Changing a helical minibinder against Priunavirus dUTP diphosphatase

The starting design is a 91-residue minibinder that lays its first two helices against dUTP diphosphatase from Priunavirus.

Target: MRNSIHPVKVFAIRDEVRPVTGSADAAAIDLRVNLSEREPYMVLQPGESRLVGSGLHMEIPVGWCGIIIPRSGMGSKGLHIKNVTGLIDADYRGEIQLGLVNNGDEEIIIERFERVCQMVIVPHYPHVVEFVGSVDQLSETDRGTGGFGHSGKQ

Starting design: LGPPETAEEELELFEMAADIILDFMKSEKEEYGSLEALEEDYSQAFNIVVKMHYKSVMQIAKNNGDDLEEAKAEFEELLEEKTEEKEKILQ

Folding the sequences together gives this model.
């Protein structure tokens, strides 16, 4: 088993959703729709959206994250990824969910286990926003806020 | 690399992340039926990288007491460079 440059641990709940290893696009991880056996395909009408599982769970190394990109040509058919499902943090262990939207003007048919997206692994440390309960959780400098443990945000 | 302690270190992470996206975009270009399709698929990912690293650069600069206008200008200069590279792929 081997991811190329960015080793990522991957668990596939079934073989049919298991990403291909050793591909020329070694930074990319295939994402397939894990439809149930009662659903051999799904249809998205124009404007429809659906949240569907990929059947994958991952451990992305600390200092990296996953960015979900539509697979080649699916975007030109109008398939879009809902923005909130486009970033997978290093501490996420749940099933990777695909928020699929048909922004086109014709129906999109997606077969069970069809590759609709891919994940690219990029550097990221999640420092963007953290709400803290006290000023002591901010940097400790000589210019502190006049006491540990009590100030609101400063 | 460890967690970035300076805005400059975060800028290096942004450069790496942008380069990864752009290298992948270049490698897949010939599989696309049009440059518009390539742009539609990759602009979302590029913009995610831009937004998340900009937030981090500015937060680190603020925490360190840096000049925020200077930090913004340095990010925008690198962003302009990476945006030009993206546009060349789309030519």
């Amino acid at each position: 088993m081997r991811n190329s440059i960015h080793p990522v641990k991957v668990f596939a709940i079934r073989d049919e959703v298991r990403p291909v290893t050793g591909s020329a696009d070694a930074a990319a991880i295939d994402l397939r729709v894990n439809l149930s056996e009662r659903e051999p395909y799904m249809v998205l009408q124009p404007g429809e959206s659906r949240l569907v599982g990929s059947g994958l769970h991952m451990e992305i190394p600390v200092g990296w994250c996953g960015i979900i990109i539509p697979r080649s040509g699916m975007g030109s058919k109008g398939l879009h990824i809902k923005n909130v499902t486009g970033l997978i943090d290093a501490d996420y262990r749940g099933e990777i969910q695909l928020g699929l939207v048909n922004n086109g003007d014709e129906e999109i048919i997606i077969e069970r286990f069809e590759r609709v997206c891919q994940m690219v692994i990029v550097p990221h440390y999640p420092h963007v926003v953290e709400f803290v309960g006290s000023v002591d959780q901010l940097s400790e400098t000589d210019r502190g806020t006049g006491g540990f443990g009590h100030s609101g945000k400063q | 690399l460890g967690p970035p302690e300076t805005a400059e270190e975060e800028l290096e992470l942004f450069e790496m992340a942008a380069d990864i996206i752009l290298d992948f975009m270049k490698s897949e270009k010939e599989e696309y039926g049009s440059l518009e399709a390539l742009e539609e698929d990759y602009s979302q990912a590029f913009n995610i990288v831009v937004k998340m690293h900009y937030k981090s650069v500015m937060q680190i600069a603020k925490n360190n007491g840096d000049d925020l206008e200077e930090a913004k200008a340095e990010f925008e200069e690198l962003l302009e460079e990476k945006t030009e590279e993206k546009e060349k792929i789309l030519q």

The binder's N-terminal loop rests on target Y125. Along helix 1, L13, M16, A17, I20, I21 and F24 cover a largely hydrophobic strand running from target Q118 to P123, while E28, E31 and Y32 gather around target S72. Helix 2 sets Y42, A45 and I48 against target I67 and I69, and M52 against target C65 and H124.

All structures and binding changes here are a computational model's predictions, not measurements. Each mutant is compared with the parent, the best design up to that point, and changes are numbered along the binder.

The mutant P3L+E28R+A45N comes out far behind in the prediction. In the parent, P3 lies on target Y125, A45 lies on target I69, and E28 hydrogen-bonds to target S72 near the like charge of target D25. Arginine might relieve that repulsion, but asparagine brings a polar group to a hydrophobic surface. The model cannot place this mutant reliably, so no new contacts are available to single out a cause.

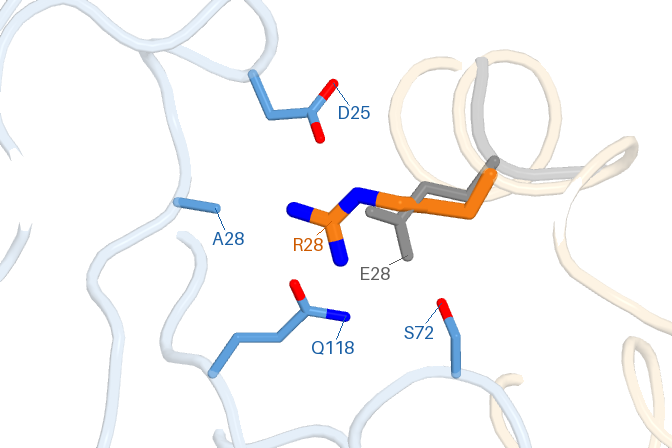
E28R, overlaid on the parent's pose near target D25, A28, S72 and Q118, with the old side chain gray, the new one orange and target residues blue. The close-ups each come from a single predicted structure, whose polar contacts are dashed; the discussion ignores those that don't recur across predictions.

With L1I+M52Y, predicted affinity falls sharply. I1 keeps the backbone hydrogen bond to target Y125. On helix 2, methionine touched target C65 and H124, whereas tyrosine reaches only H124, and the binder shifts. A rigid ring may fit poorly where a flexible chain lay.

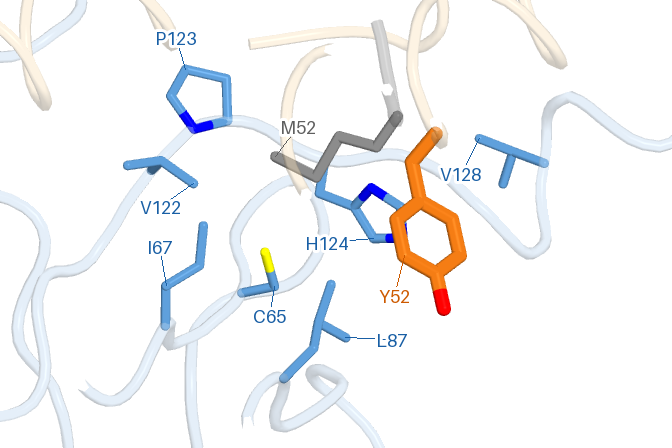
M52Y among target C65, I67, L87 and H124.

F24E+Y32Q+Q44D leaves predicted affinity about the same. Of the broad target patch under F24, including A28, I69 and Q118, glutamate retains only V120, and D44 loses glutamine's hydrogen bond to the target I81 backbone. However, the binder moves, Q32 and E28 make new hydrogen bonds with target S72, and L38 meets target P70. These gains may offset the losses.

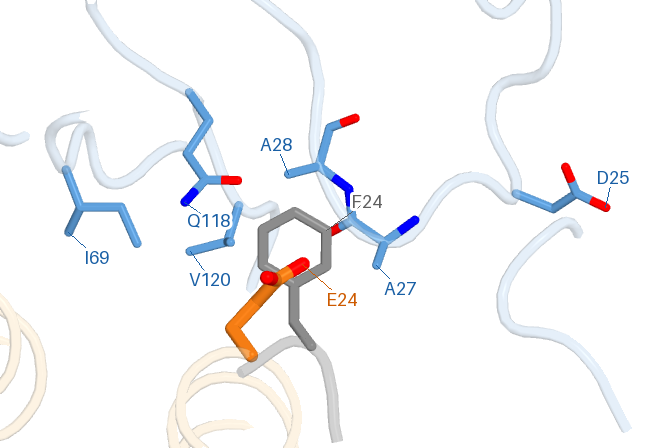
F24E beside target D25, A28, I69, Q118 and V120.

Y42F+M52I is expected to help. F42 stays on target I69 without tyrosine's hydroxyl, while I52 keeps target H124 and exchanges target C65 for L87. Both side chains plausibly suit these nonpolar surfaces, although their contributions cannot be separated and Q44 loses its bond to target I81. This mutant becomes the parent.

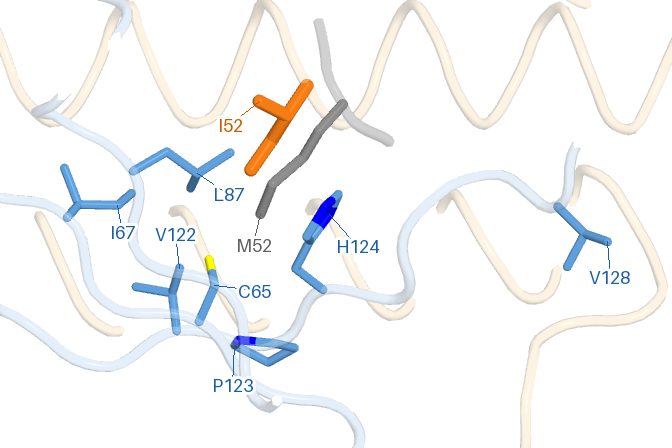
M52I with target C65, L87 and H124.

I52G+Q59W is less likely to bind, by the model. Glycine gives up the packing against target L87 and H124, and it also tends to destabilize helices. Farther along helix 2, tryptophan reaches target H127, where glutamine had no lasting contact. That peripheral gain apparently cannot make up for an emptied position 52.

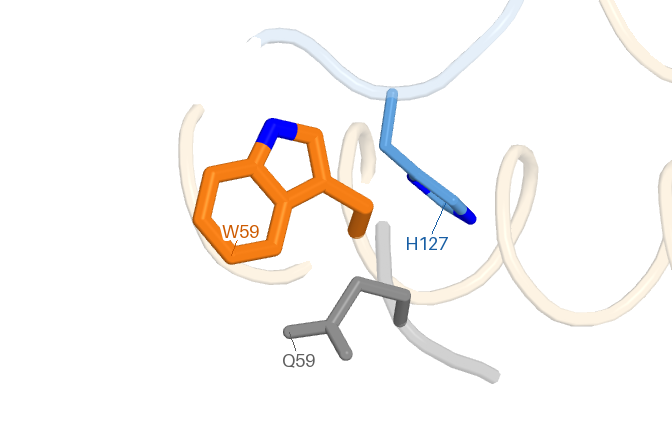
Q59W next to target H127.

P4R+I20E is expected to hurt badly. R4 stays on target Y125 and adds a hydrogen bond to its backbone, but P3 and L13 come away from that tyrosine. I20 covered target W64, V122 and P123, whereas glutamate touches only P123. Placing a carboxylate in this hydrophobic patch is a likely cost, since the charge must shed water with no evident partner.

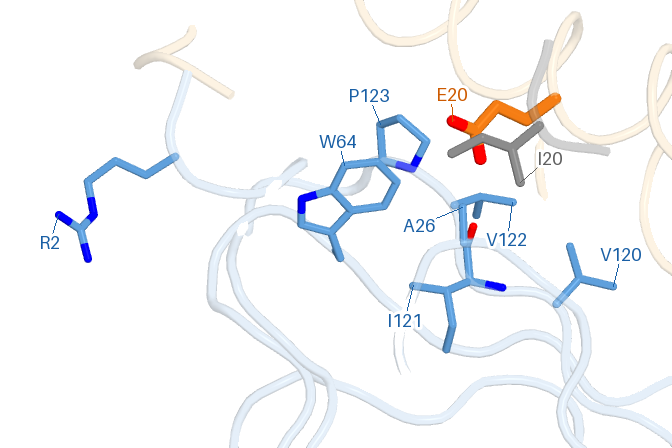
I20E facing target W64, V122 and P123.

Predicted affinity drops steeply for A45R+K55Q. The small A45 only grazes target I67 and I69. Arginine presses on both and hydrogen-bonds to the target I68 backbone, but the binder shifts, separating I48 from target I67 and I21 from target V120. Q55 merely brushes target H127. The long side chain at 45 seems to gain contacts at its neighbours' expense.

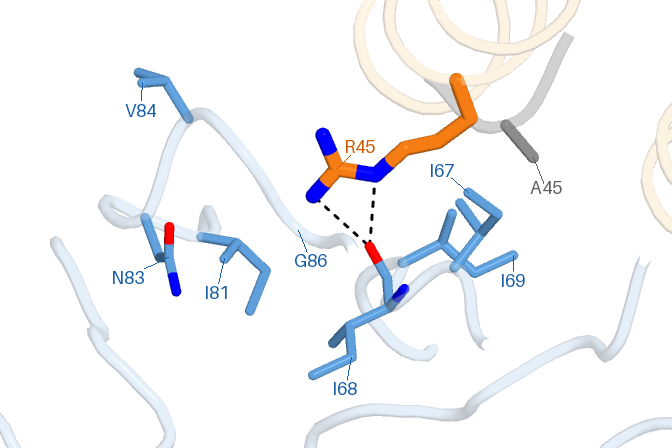
A45R against target I67, I68 and I69.

A45I+K62N also comes out far behind in the prediction. Position 62 has no stable target contact before or after. Isoleucine is chemically well matched to target I67 and I69 and packs against both, yet the binder again moves and I48 leaves target I67. This suggests that size matters at 45 even without a charge.

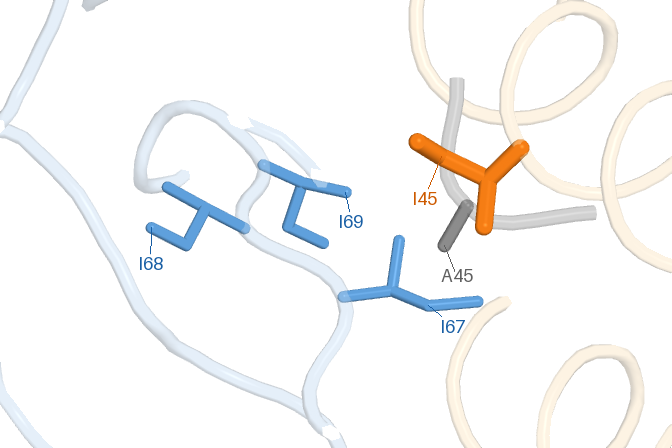
A45I alongside target I67, I68 and I69.

L1E+D41E makes little difference to predicted affinity. E1 loses the backbone hydrogen bond to target Y125, E41 rests on target P70 as aspartate did, and Q44 regains its bond to target I81. Neither the first residue's contact nor the length of the acid at 41 appears decisive.

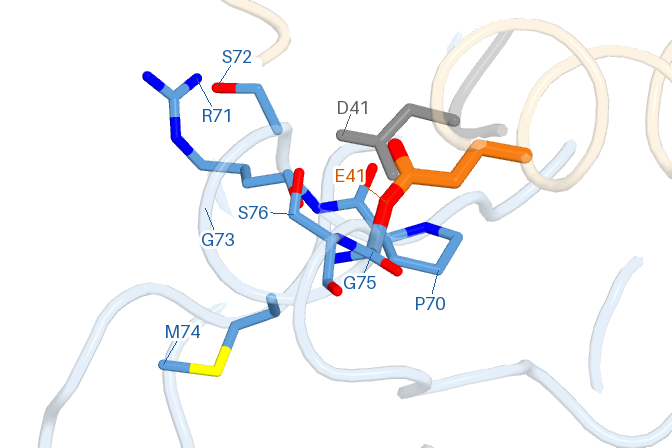
D41E near target P70, S72 and G75.

For F24H+D41N, predicted affinity rises. Histidine gives up phenylalanine's contact with target A28 but keeps target Q118 and V120, adding a hydrogen bond to Q118. Asparagine stays on target P70 and now bonds to its backbone, which fits the amide's ability to donate a hydrogen bond where aspartate cannot. Either change may contribute, and both pass into the new parent.

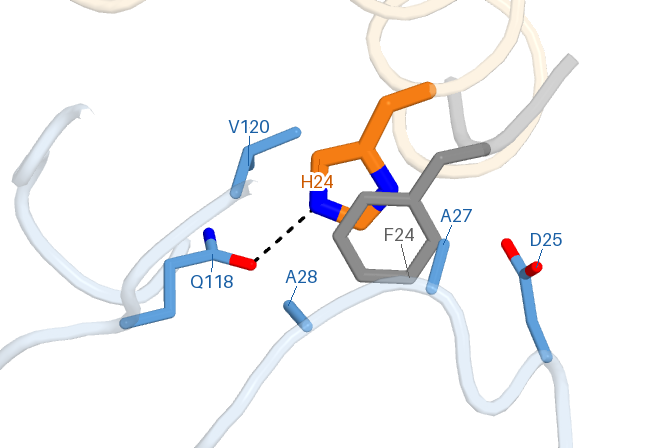
F24H with target A28, Q118 and V120.

By the model, L13A+A45L is much less likely to bind. Alanine at 13 loses target Y125 and scarcely reaches target P123. Leucine at 45 spreads over target I67, I69 and V120, while I21 loses target V120 and V122, and N41 no longer packs against target P70. The thinner packing at 13 may matter, but once more a larger residue at 45 accompanies lost contacts nearby.

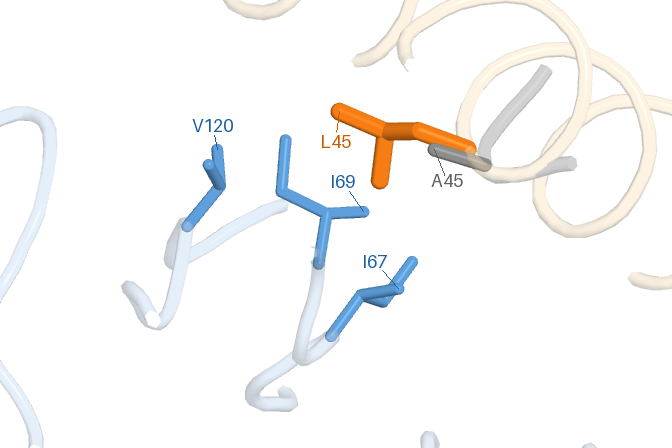
A45L among target I67, I69 and V120.

E9D+Q44E comes out level in the prediction. Neither acid at 9 holds a contact with the target. Q44 only lightly touched target I81 in the parent, and E44 hydrogen-bonds to target H80 instead. The new bond brings no clear advantage, perhaps because water competes for these polar groups.

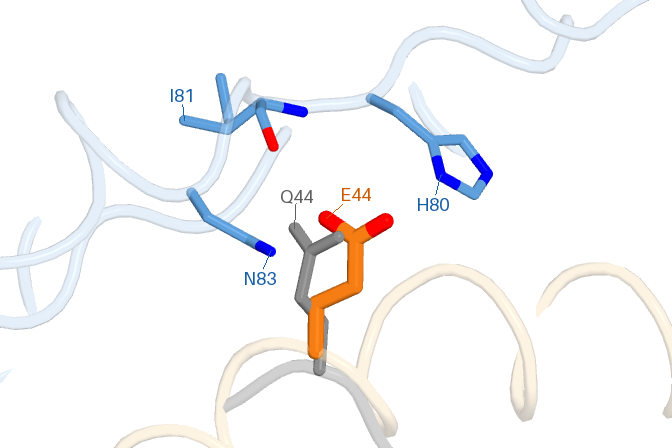
Q44E beside target H80, I81 and N83.

E9V+E31Q is expected to hurt. Position 9 remains off the target. At the end of helix 1, E31 packed against target S72 and hydrogen-bonded to it, whereas glutamine makes only glancing contact, although A37 picks up target S76. The lost bond is one possible explanation, and valine's weaker preference for helices is another.

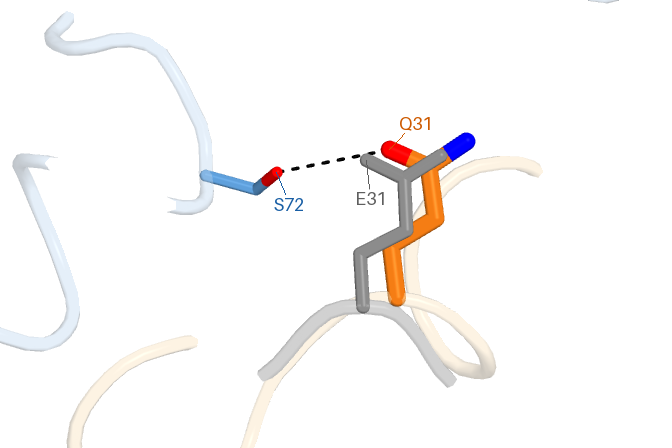
E31Q next to target S72.

With L1F+N41I, predicted affinity hardly moves. F1 keeps its backbone bond to target Y125 and lays its ring against target W64 and Y125. I41 trades the hydrogen bond to target P70 for wider packing on target I69, P70 and G75. Position 41 seems to accept either kind of interaction, and the added hydrophobic contact yields no net gain.

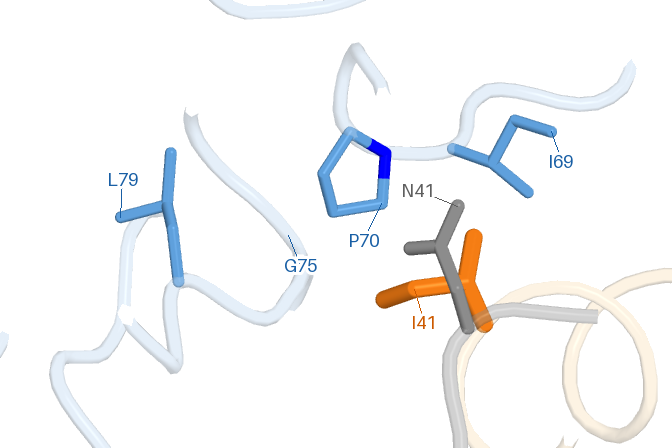
N41I with target I69, P70, G75 and L79.

L13I+E40K+K86L is expected neither to help nor to hurt. Isoleucine preserves leucine's contacts with target P123 and Y125, as a similar side chain might. Position 40 just skims target H80 with either charge, and position 86, on helix 3, stays clear of the target.

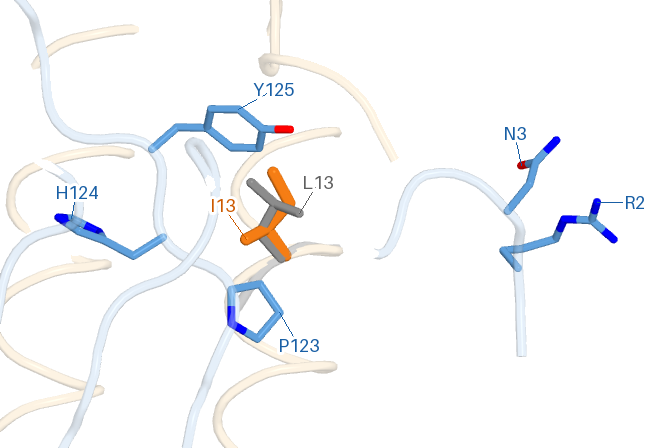
L13I against target P123, H124 and Y125.

A17E+H53Y brings a large fall in predicted affinity. In the parent, A17 sits on target V122 and H53 hydrogen-bonds to the backbone of neighbouring target P123. The mutant has no dependable modelled placement, so the cause is uncertain. Glutamate may be too large and polar for the valine surface, and tyrosine may be unable to reproduce histidine's bond.

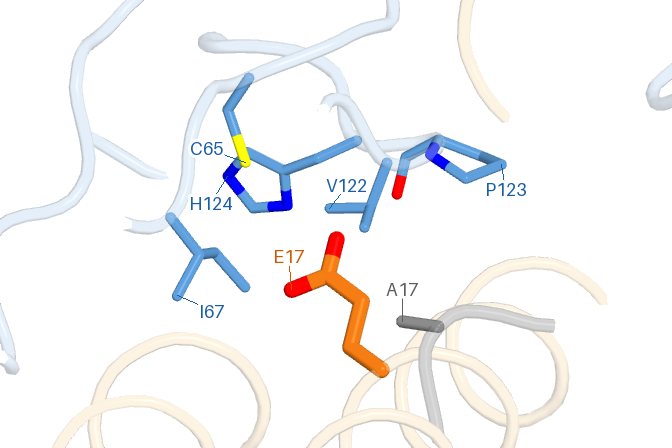
A17E near target I67, V122 and P123.

H24Y+I52M+E76L comes out behind in the prediction. Tyrosine still bonds to target Q118 and reaches target I69, but the hydrogen bonds from E28 to target Q118 and from N41 to the target P70 backbone disappear. M52 returns to target C65 and gives up target L87, while position 76 stays outside the interface. The result is consistent with a preference for H24 and I52, without isolating either.

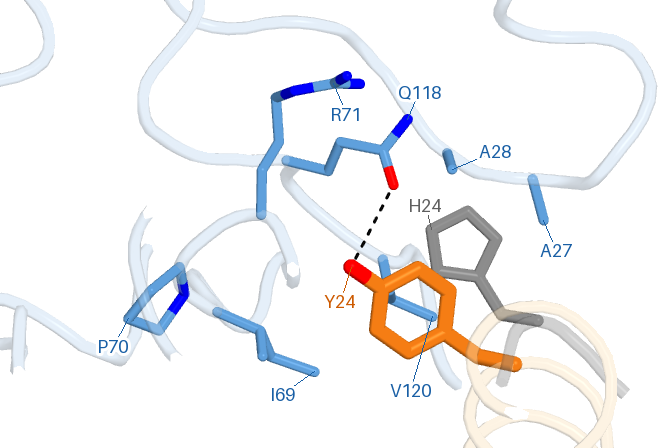
H24Y among target I69, P70, Q118 and V120.

G2S+P3E+E39A is more likely to bind, by the model. S2 loses glycine's backbone bond to target Y125, E3 rests on that tyrosine as proline did, and position 39 has no direct contact either way. Elsewhere, L1 gains target P123, I20 gains target M1, and Y32 bonds to the target P70 backbone as N41 lets go of it. The changed residues' own contacts do not explain the gain, which may reflect a small resettling of the interface. These changes are kept.

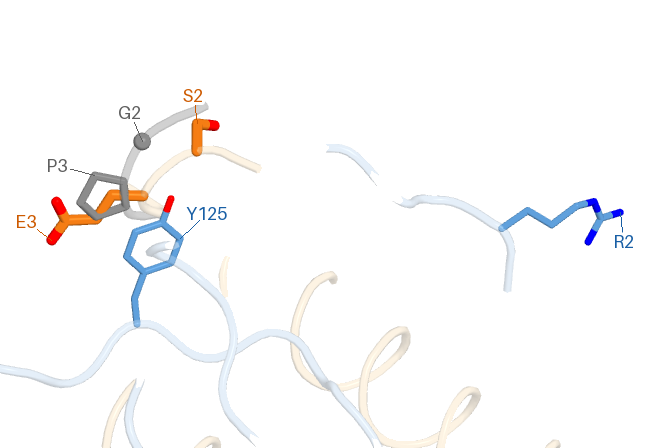
G2S and P3E beside target R2 and Y125.

This mutant is the best design overall. It carries G2S+P3E+F24H+E39A+D41N+Y42F+M52I, has a confidently modelled interface, and comes out far ahead of the starting design in the prediction.

Final design: LSEPETAEEELELFEMAADIILDHMKSEKEEYGSLEALAENFSQAFNIVVKIHYKSVMQIAKNNGDDLEEAKAEFEELLEEKTEEKEKILQ

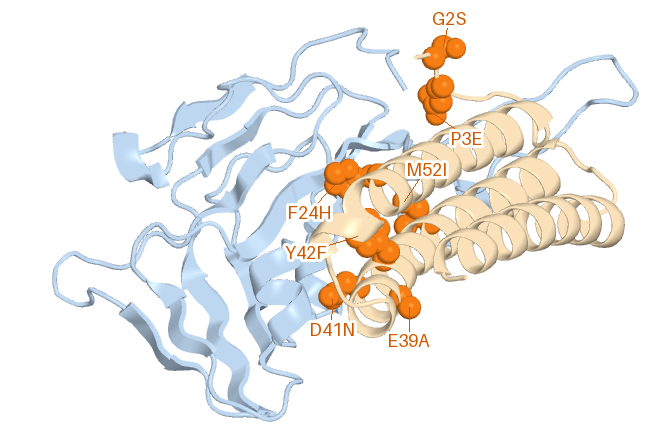
The final complex, with the target pale blue, the binder pale orange and side chains that differ from the start as orange spheres.

For this target, the predictions favor a close-fitting hydrophobic core, though every preference is inferred from changes made in combination. On helix 1, that means aliphatic side chains at 13, 20 and 21 and alanine at 17, covering target V120, V122 and P123. On helix 2, it means F42 and a small A45 over target I69, I48 over target I67, and I52 against target L87 and H124.

Around that core, the predictions favor polar groups with specific partners: H24 for target Q118, H53 for the target P123 backbone, and glutamate at 31, near target S72. The N-terminal loop stays against target Y125, and positions 1, 40, 41 and 44 tolerate varied side chains. The changes to avoid are a larger residue at 45, an acid at 17 or 20, glycine or tyrosine at 52, and probably alanine at 13. An added contact is a poor guide to predicted affinity when it displaces the packing around it.